Sequence edits to an antibody Fv modelled against a cystatin domain-containing protein

Target, a cystatin domain-containing protein from Stentor coeruleus (possibly one domain of it): MKAGGFNAAQAATGEVQNIIEQVRNAVADQIGNVGEYRAHSFQRQVVAGTNYKVKVHIFGDQYIHIKVFVPLPYTQQPPQLSTCETGKTESDPIN
Starting design, an antibody Fv, each chain numbered sequentially from its own first residue: VH: QVQLQESGPGLVKPSETLSLTCAVSGYSISDLYGAGWIRQPPGKGLEWIGSILISGYTFYNPSLKSRVTISVDTSKNQFSLKLSSVTAADTAVYYCAGLGKSGEYFDNWGQGTLVTVSS VL: QSVLTQPPSVSAAPGQKVTISCSGSSSNIVAFDVSWYQQLPGTAPKLLIYDNNRRPSGIPDRFSGSKSGTSATLGITGLQTGDEADYYCGTLDDYLNSVFGGGTKLEIK

The predicted pose of the binder on its target:
Amino acid sequence: MKAGGFNAAQAATGEVQNIIEQVRNAVADQIGNVGEYRAHSFQRQVVAGTNYKVKVHIFGDQYIHIKVFVPLPYTQQPPQLSTCETGKTESDPIN
Amino acid sequence: QVQLQESGPGLVKPSETLSLTCAVSGYSISDLYGAGWIRQPPGKGLEWIGSILISGYTFYNPSLKSRVTISVDTSKNQFSLKLSSVTAADTAVYYCAGLGKSGEYFDNWGQGTLVTVSS
Amino acid sequence: QSVLTQPPSVSAAPGQKVTISCSGSSSNIVAFDVSWYQQLPGTAPKLLIYDNNRRPSGIPDRFSGSKSGTSATLGITGLQTGDEADYYCGTLDDYLNSVFGGGTKLEIK
Repeated sequence: MKAGGFNAAQAATGEVQNIIEQVRNAVADQIGNVGEYRAHSFQRQVVAGTNYKVKVHIFGDQYIHIKVFVPLPYTQQPPQLSTCETGKTESDPIN
Repeated sequence: QVQLQESGPGLVKPSETLSLTCAVSGYSISDLYGAGWIRQPPGKGLEWIGSILISGYTFYNPSLKSRVTISVDTSKNQFSLKLSSVTAADTAVYYCAGLGKSGEYFDNWGQGTLVTVSS
Repeated sequence: QSVLTQPPSVSAAPGQKVTISCSGSSSNIVAFDVSWYQQLPGTAPKLLIYDNNRRPSGIPDRFSGSKSGTSATLGITGLQTGDEADYYCGTLDDYLNSVFGGGTKLEIK
């Protein structure tokens, strides 16, 4: 499937924080204890569900970028972690 | 610049199927995010009918879902709308519009085509 | 009934400013981005604002958008007679269906 790009980055919301909480264990499995784990900003695209790219604050000036797939509600499936990239700063663009 | 143009019969009899195509020109359809179909009864507001992603995945207005089929044919550079079992309430200007990046809005709109349902 | 509520009409004189509201809910405007469309008399709608507050190329900066809670606002300053049109807000709901407001007629008096 070819999809267009993601929308422009936006400040995270309570909804985005709730989404990344549902993949917290998957992130921790890949990179260890995730510390503060606060969504900072995100980008979104519509597919058969929704893809989110989220900049997540870990602690201090350390960030990660995660990609999360949120299935449509009728599937009754939880959000799924797609990728996790470490070593990011607040200003790094989400890719 | 993406250009979209609706075409199809302007007059459809009650109980028949309204069938429209949206031709994409000057641009490969495979480079679009997808398209939506929106209608507007004379003097009324916009009503979303449905959208299709270039992958073929569809979203339909729940009030129309049982009667609507939207499809994409990349080899013909076209999107299509079929609305079955039409009544006078389906008389409207029908627009196709390209989905913008991310799929959350309608970027480029066709000029629209009036479809009248009358015997 | 539109899922998104807009006033039926607003009016102002040339050179003034107006705002047009779009009221929704936690299942649409809170979660998803708002777009605005301008429909000049006898023409197709045209994208005016996307991603809550961004303008496509060619849309002057006297058009602006914002969102707070369950509500979004289109602002138009320096009103011109050519701005007389119908304005629609749009967004997605939780099922990723598109929804439109009922439209607002802007009259320039």

Every structure and every binding outcome described here was computed from models; none was measured.

1. The first mutant carried two heavy-chain edits, Y to N at position 33 (CDR-H1) and F to Y at position 59 (CDR-H2). Y33 had packed against the target's G4 and V46, and its side chain hydrogen-bonded to the backbone of V46. F59 had packed on V46 and L72. Model output for the pair: improved binding to the target. Both edits were carried forward. Y59 kept the packing of F59 and added side-chain hydrogen bonds to the backbone of V47 and G49, whereas N33 made only slight contact with A3, G4 and G5. A likely reason is that tyrosine offers the same aromatic ring plus a polar hydroxyl, though the edits were not separated.

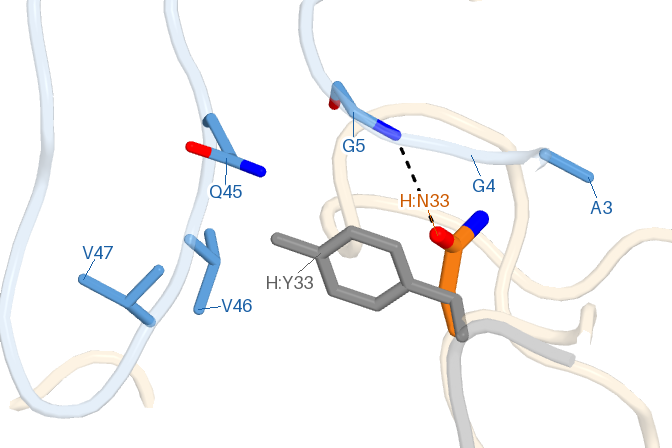
Close-up of Y to N at heavy position 33, with the old side chain in gray, the new one in orange and target residues A3, G4, G5, Q45, V46 and V47 in blue. In every panel, a dashed line is a polar contact in that particular model; some don't hold up in repeat predictions, and the text doesn't count them.

2. The second mutant combined S to E at heavy position 102 (CDR-H3) with D to H at light position 94 (CDR-L3). S102 had packed on the target's N7 and shared a backbone-to-backbone hydrogen bond with V46, while D94 had only grazed P73. In comparison to the running best, the binder carrying both edits showed a large predicted loss of affinity for the target, and neither was kept. The model did not place this mutant reliably, so there were no new contacts to read. Glutamate is larger than serine and charged, which may suit this close approach poorly, but the histidine could also have contributed.

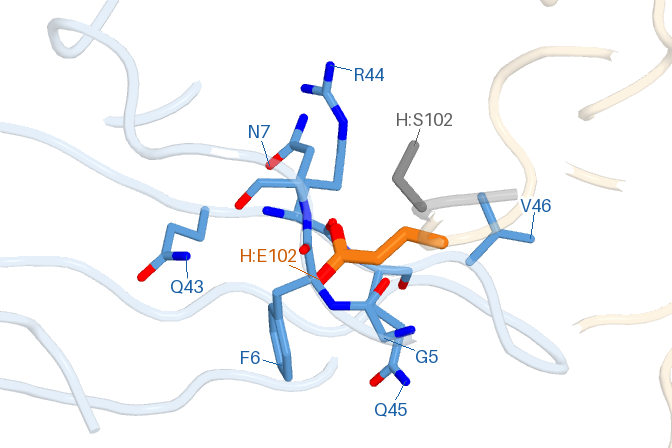
Close-up of S to E at heavy position 102, with the variant laid onto the earlier design's pose and target residues G5, F6, N7, Q43, R44, Q45 and V46 shown.

3. Next came D to T at heavy position 31 (CDR-H1) together with L to R at light position 96 (CDR-L3). D31 had made marginal contact with the target's A3, and L96 had packed on G49 and L72. The effect of the two edits on predicted binding, judged against the running best, was a severe reduction, and they were dropped. No trustworthy interface was modelled for the mutant. One plausible cause is that arginine put a long, charged side chain where a greasy one had met L72. The threonine was not tested alone.

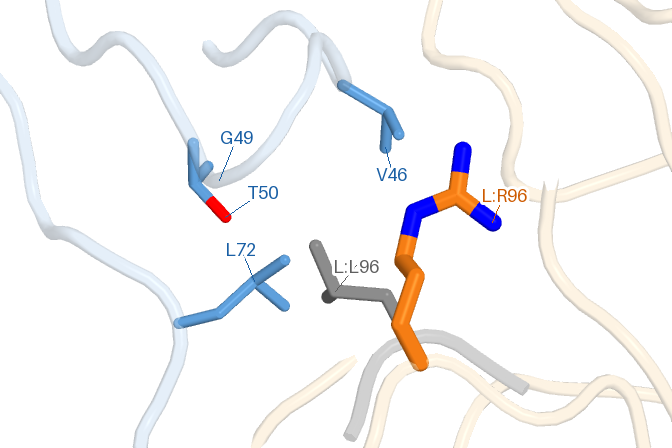
Close-up of L to R at light position 96, with the variant laid onto the earlier design's pose and target residues V46, G49, T50 and L72 shown.

4. The fourth mutant joined Y to Q at heavy position 27 (CDR-H1) with G to F at heavy position 103 (CDR-H3). Y27 had held no lasting contact with the target, and G103 had come only lightly against V46. Relative to the running best, the predicted affinity of this binder for the target was greatly lowered, and the running best was retained. The binding pose was too uncertain to show what either new residue did. Phenylalanine is far bulkier than glycine and may have crowded the loop, although the change at position 27 cannot be excluded.

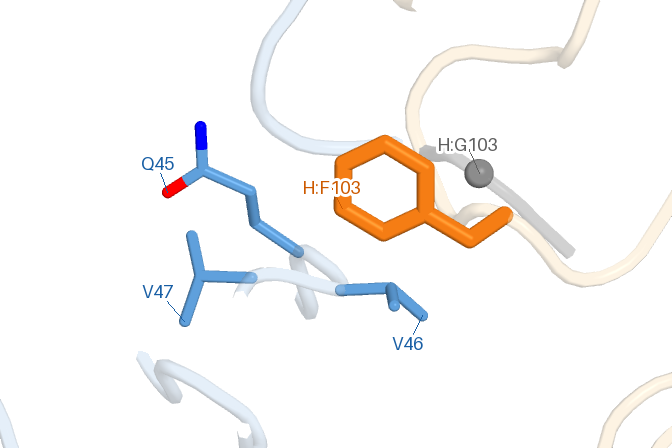
Close-up of G to F at heavy position 103, with the variant laid onto the earlier design's pose and target residues Q45, V46 and V47 shown.

5. Position 103 of the heavy chain was edited again, G to Q, now with F to L at light position 32 (CDR-L1). G103 had touched the target's V46 lightly; F32 had packed on R44. In this variant, predicted recognition of the target was poorer than in the running best, and neither edit was carried forward. Q103 reached Q45 and V46 only weakly, and L32 still packed on R44. Heavy E104 and light D51 gained packing on V46 and N7 respectively, while heavy K101 lost its packing on G4. The loss of an aromatic ring beside R44 may have mattered, but the contacts were mixed and do not settle the cause.

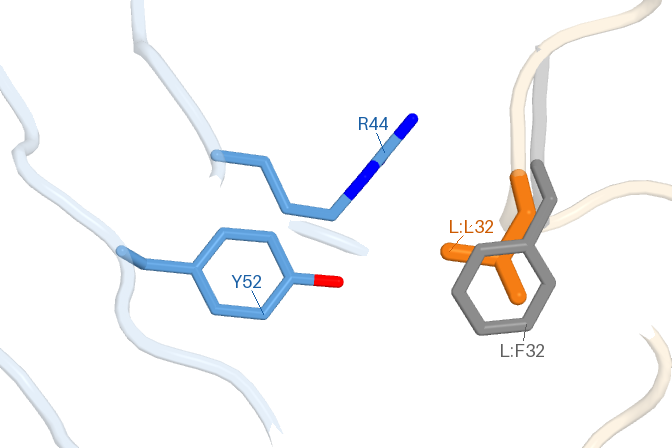
Close-up of F to L at light position 32, with target residues R44 and Y52 shown.

6. The sixth mutant reversed a charge and removed another: K to E at heavy position 101 (CDR-H3) and D to V at light position 33 (CDR-L1). K101 had packed on the target's G4 and F6, with a backbone-to-backbone hydrogen bond to G5. D33 had formed hydrogen bonds to N7 and Q10 and a salt bridge with R44. Model output for the pair: impaired binding to the target, so both were set aside. E101 kept the backbone bond and packed on G5, and heavy E104 gained a hydrogen bond to N7. V33 merely brushed N7, Q10 and R44. Valine has no charge to pair with R44, a probable part of the loss, though the edit at position 101 came with it.

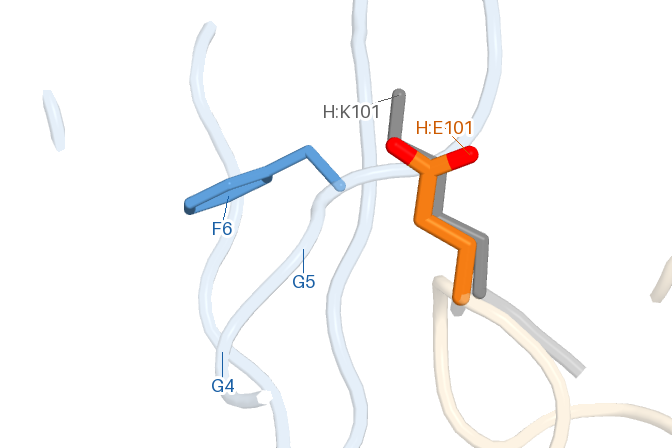
Close-up of K to E at heavy position 101, with target residues G4, G5 and F6 shown.

7. A single edit followed, D to Y at light position 51 (CDR-L2). D51 had sat at the edge of the contact, lightly touching the target's N7 and A8. In comparison to the running best, the binder carrying this edit showed a predicted loss of affinity for the target, and D51 was retained. Y51 nevertheless packed more fully on both N7 and A8. The contacts therefore do not explain the result. Tyrosine is larger and lacks aspartate's negative charge, and either difference might have carried a cost that the contacts do not reveal.

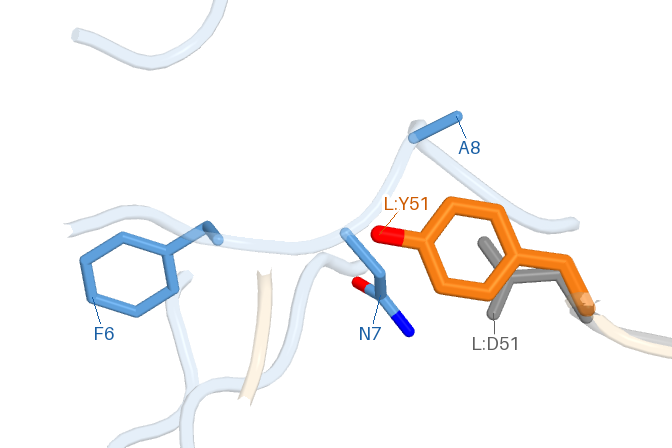
Close-up of D to Y at light position 51, with target residues F6, N7 and A8 shown.

8. The eighth mutant also had one edit, A to L at light position 31 (CDR-L1). A31 had contributed a hydrogen bond from its backbone to the target's R44, its small side chain adding little. The effect of the edit on predicted binding, judged against the running best, was neutral, and it was not carried forward. L31 preserved the backbone bond and packed on E15, while heavy K101 lost its packing on G4. The larger side chain probably gained some surface contact, but this may have been offset by the change at K101.

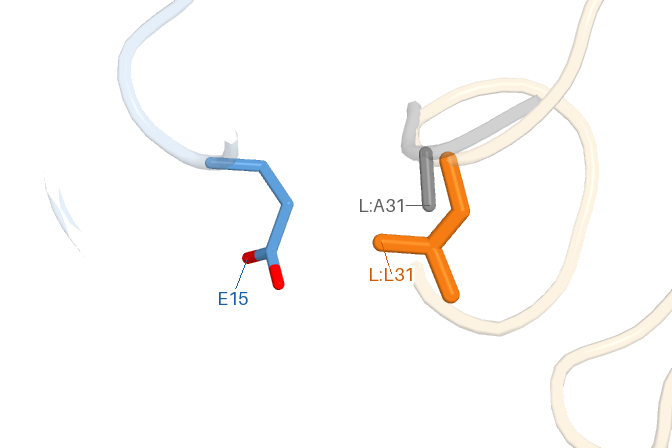
Close-up of A to L at light position 31, with target residue E15 shown.

9. Two heavy-chain positions were revisited together, with Y to N at position 27 (CDR-H1) and S to F at position 102 (CDR-H3). Y27 had no steady contact with the target, whereas S102 packed on N7 and shared a backbone-to-backbone hydrogen bond with V46. Relative to the running best, the predicted affinity of this binder for the target was lowered by a wide margin, and both edits were rejected. The modelled complex was not dependable enough to assign contacts. Phenylalanine is much larger than serine, so crowding at position 102 is a reasonable inference, with the part played by N27 unresolved.

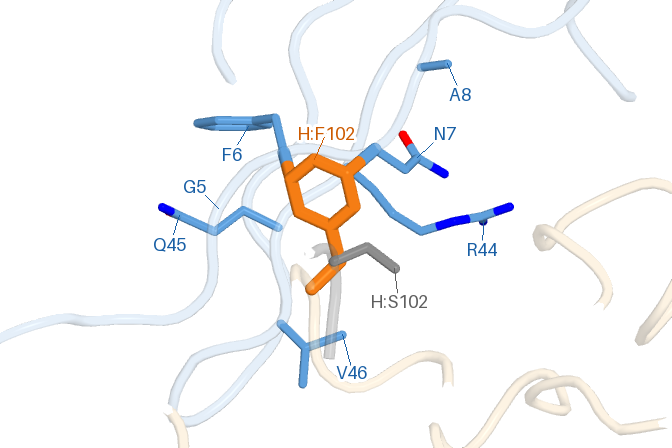
Close-up of S to F at heavy position 102, with target residues G5, F6, N7, A8, R44, Q45 and V46 shown.

10. The tenth mutant carried D to L at heavy position 31 (CDR-H1) and Y to S at heavy position 57 (CDR-H2). D31 had made slight contact with the target's A3. Y57 had packed on A48 and L72 and hydrogen-bonded to Y74. In this variant, predicted recognition of the target was far poorer than in the running best, which stayed unchanged. The model gave no reliable arrangement of the two partners. Serine is too small to replace tyrosine's aromatic packing, which may account for part of the loss; L31 was not examined separately.

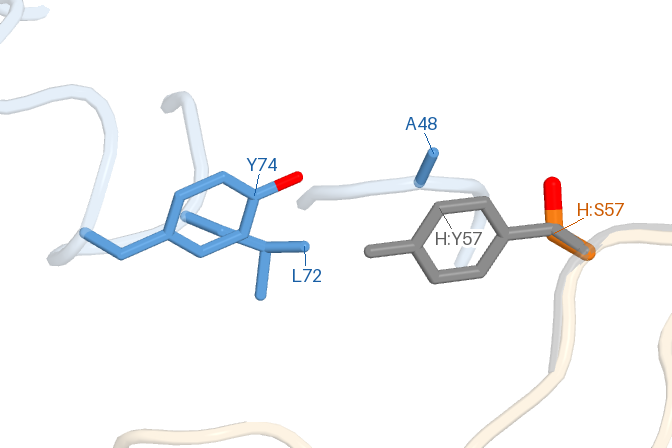
Close-up of Y to S at heavy position 57, with the variant laid onto the earlier design's pose and target residues A48, L72 and Y74 shown.

11. Here two leucines were replaced, L to P at heavy position 53 (CDR-H2) and L to N at light position 96 (CDR-L3). Heavy L53 had packed on the target's V47, and light L96 on G49 and L72. Model output for the pair: severely impaired binding to the target, so both leucines were kept. With the mutant's pose uncertain, no replacement contacts could be credited. Asparagine is polar and a poor substitute for leucine against L72, which may have contributed, but the proline was present as well.

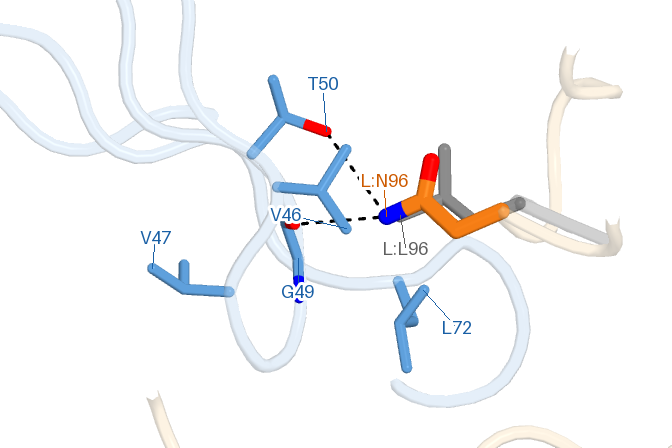
Close-up of L to N at light position 96, with target residues V46, V47, G49, T50 and L72 shown.

12. The twelfth mutant had a single edit, S to G at heavy position 102 (CDR-H3). S102 had packed on the target's N7 and made a backbone-to-backbone hydrogen bond with V46. In comparison to the running best, the binder carrying this edit showed a predicted gain in affinity for the target, and G102 was carried forward. G102 made backbone-to-backbone hydrogen bonds with G5 and V46. Elsewhere, the side chain of light R54 gained a hydrogen bond to the backbone of A9, while heavy K101 lost its packing on G4 and F6. Glycine's minimal size probably suits a place where the backbone itself meets the target.

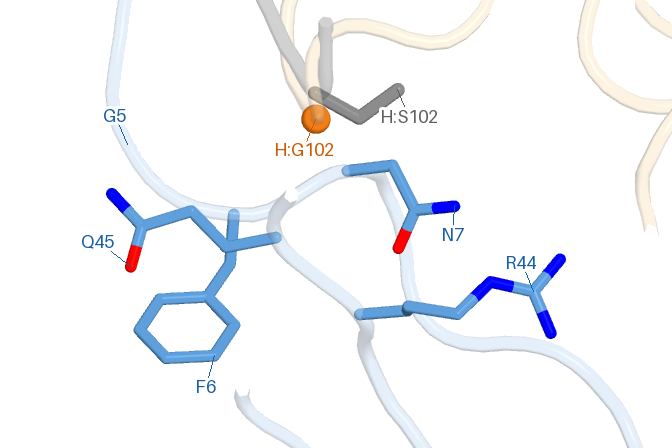
Close-up of S to G at heavy position 102, with target residues G5, F6, N7, R44 and Q45 shown.

13. Two neighbors in CDR-H1 were then changed, L to F at heavy position 32 and N to K at heavy position 33. L32 had lain lightly against the target's G4. N33 had packed on G4, with its side chain hydrogen-bonded to the backbone of G5. The effect of the two edits on predicted binding, judged against the running best, was a drastic reduction, and neither was kept. No contact of the mutant could be assigned with confidence. Lysine is longer than asparagine and charged, so it may fit poorly beside these glycines, though the bulkier F32 is an equally open explanation.

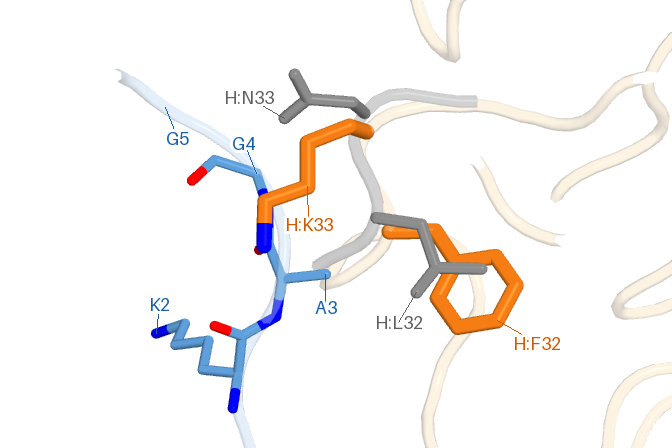
Close-up of L to F at heavy position 32 and N to K at heavy position 33, with the variant laid onto the earlier design's pose and target residues K2, A3, G4 and G5 shown.

14. The next mutant paired Y to E at heavy position 27 (CDR-H1) with Y to R at heavy position 59 (CDR-H2). Y27 had no stable contact with the target. Y59 had packed on V46 and L72, with a side-chain hydrogen bond to the backbone of V47. Relative to the running best, the predicted affinity of this binder for the target was lowered substantially, and both tyrosines stayed. E27 still made no steady contact, while R59 retained only a faint touch on V46. Arginine lacks the aromatic ring that had packed here, a likely contributor to the loss, although the edits were tested only together.

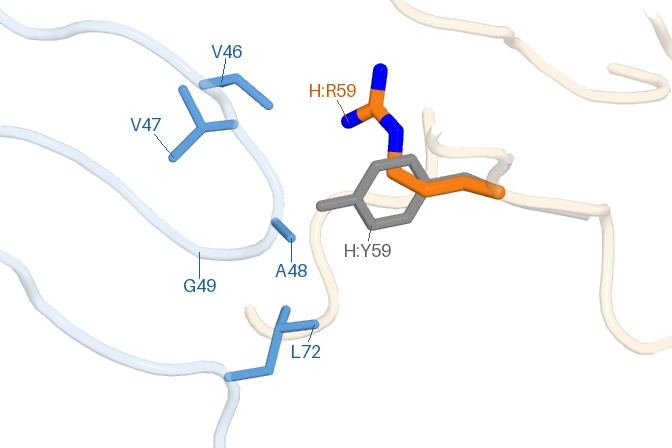
Close-up of Y to R at heavy position 59, with target residues V46, V47, A48, G49 and L72 shown.

15. The fifteenth mutant combined L to S at heavy position 53 (CDR-H2) with R to K at light position 54 (CDR-L2). L53 had packed on the target's V46 and V47. R54 had packed on A8 and hydrogen-bonded through its side chain to the backbone of A9. In this variant, predicted recognition of the target was much poorer than in the running best, and neither edit was adopted. The binder shifted on the target, and neither S53 nor K54 held a lasting contact. Serine is smaller and more polar than leucine and so offers less to the two valines, but the lysine may have shared in the effect.

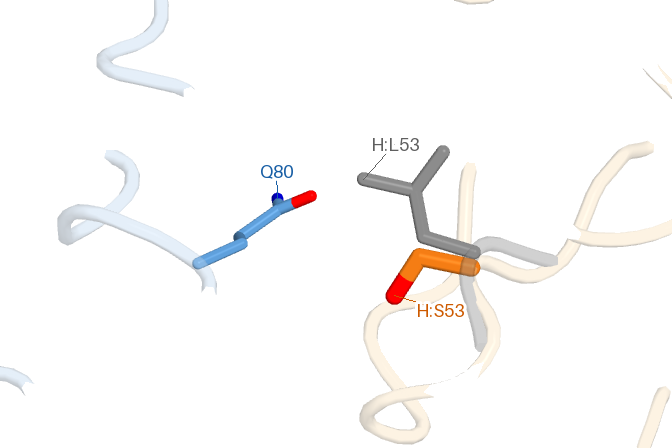
Close-up of L to S at heavy position 53, with the old binder laid onto the new pose and target residue Q80 shown.

16. Heavy position 102 (CDR-H3) was edited once more, G to P, alongside Y to N at light position 95 (CDR-L3). G102 had made backbone-to-backbone hydrogen bonds with the target's G5 and V46, and Y95 had packed on P73. Model output for the pair: strongly impaired binding to the target, and the running best was left as it was. The predicted placement was too doubtful to reveal new contacts. Proline is bulkier and more rigid than glycine, which may be unsuitable here, but the loss of Y95's aromatic ring could also have played a part.

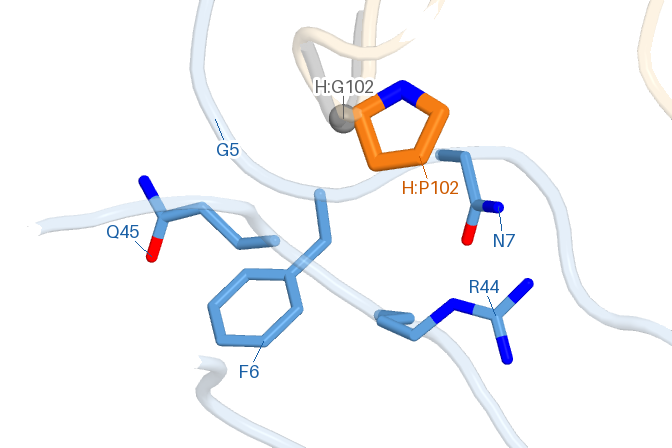
Close-up of G to P at heavy position 102, with the variant laid onto the earlier design's pose and target residues G5, F6, N7, R44 and Q45 shown.

17. The last mutant carried two light-chain edits, A to L at position 31 (CDR-L1) and D to R at position 94 (CDR-L3). A31 had supplied a backbone hydrogen bond to the target's R44, and D94 had barely met P73. In comparison to the running best, the binder carrying both edits showed a predicted gain in affinity for the target, and both were carried forward. L31 kept the backbone bond and packed on E15, while R94 touched P73 as lightly as D94 had. Leucine's larger surface may have helped, but the same edit alone had been neutral before G102 was introduced. The contacts do not show whether R94 or the changed background made the difference.

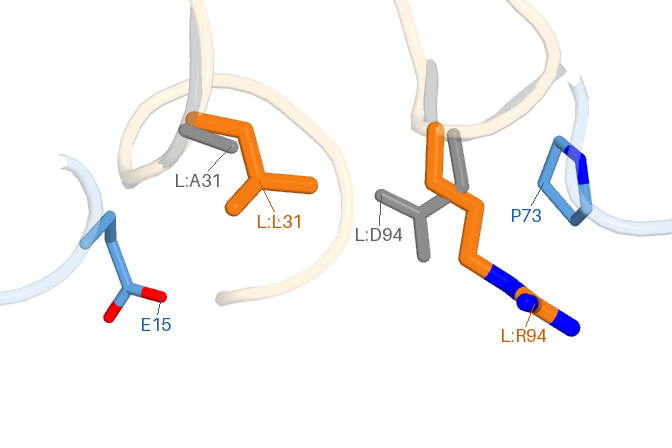
Close-up of A to L at light position 31 and D to R at light position 94, with target residues E15 and P73 shown.

The overall best was this last mutant, with N33, Y59 and G102 in the heavy chain and L31 and R94 in the light chain. Its binding was predicted to be far better than that of the starting design.

Final design, heavy chain then light chain: VH: QVQLQESGPGLVKPSETLSLTCAVSGYSISDLNGAGWIRQPPGKGLEWIGSILISGYTYYNPSLKSRVTISVDTSKNQFSLKLSSVTAADTAVYYCAGLGKGGEYFDNWGQGTLVTVSS VL: QSVLTQPPSVSAAPGQKVTISCSGSSSNIVLFDVSWYQQLPGTAPKLLIYDNNRRPSGIPDRFSGSKSGTSATLGITGLQTGDEADYYCGTLDRYLNSVFGGGTKLEIK

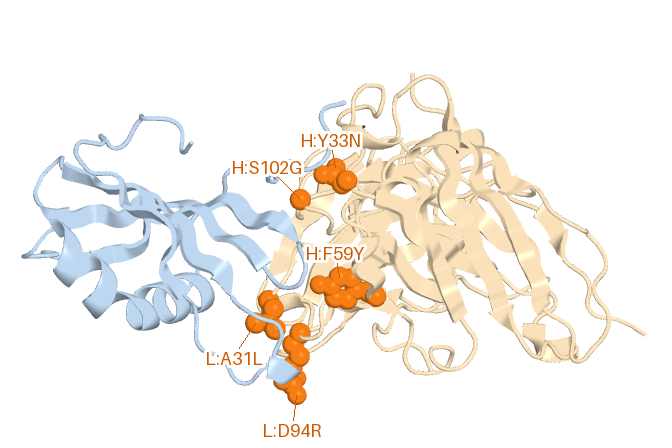
The whole final complex, with the target in pale blue, the binder in pale orange and the side chains that differ from the starting design as orange spheres.

What the predictions favored was a greasy and aromatic heavy-chain surface over the target's V46, V47, A48 and L72. Heavy L53, Y57 and Y59 supplied it, and Y59 also bonded to the target's backbone. Polar, charged or small replacements at these positions, and proline at position 53, all accompanied large predicted losses, though always beside a second edit. Light L96 appeared to need a similarly greasy side chain against G49 and L72; arginine and asparagine there both coincided with large losses.

Heavy position 102 favored the smallest residue. Glycine improved on serine by itself, while glutamate, phenylalanine and proline each appeared in mutants that fared far worse. Position 103 also seemed best left as glycine. At heavy position 33, asparagine belonged to an improved pair and lysine to a failed one, which tentatively favors a short polar side chain near G4 and G5.

The target's R44 called for negative charge, supplied by heavy E104 and light D33, with light F32 packed alongside. Light L31 was at least tolerated beside E15. Light D51 was better left alone, since tyrosine there packed more fully yet was predicted to bind less well. Heavy position 27 made no steady contact, but every mutant that changed it also changed another residue and did far worse, so it offers no clear lesson beyond caution.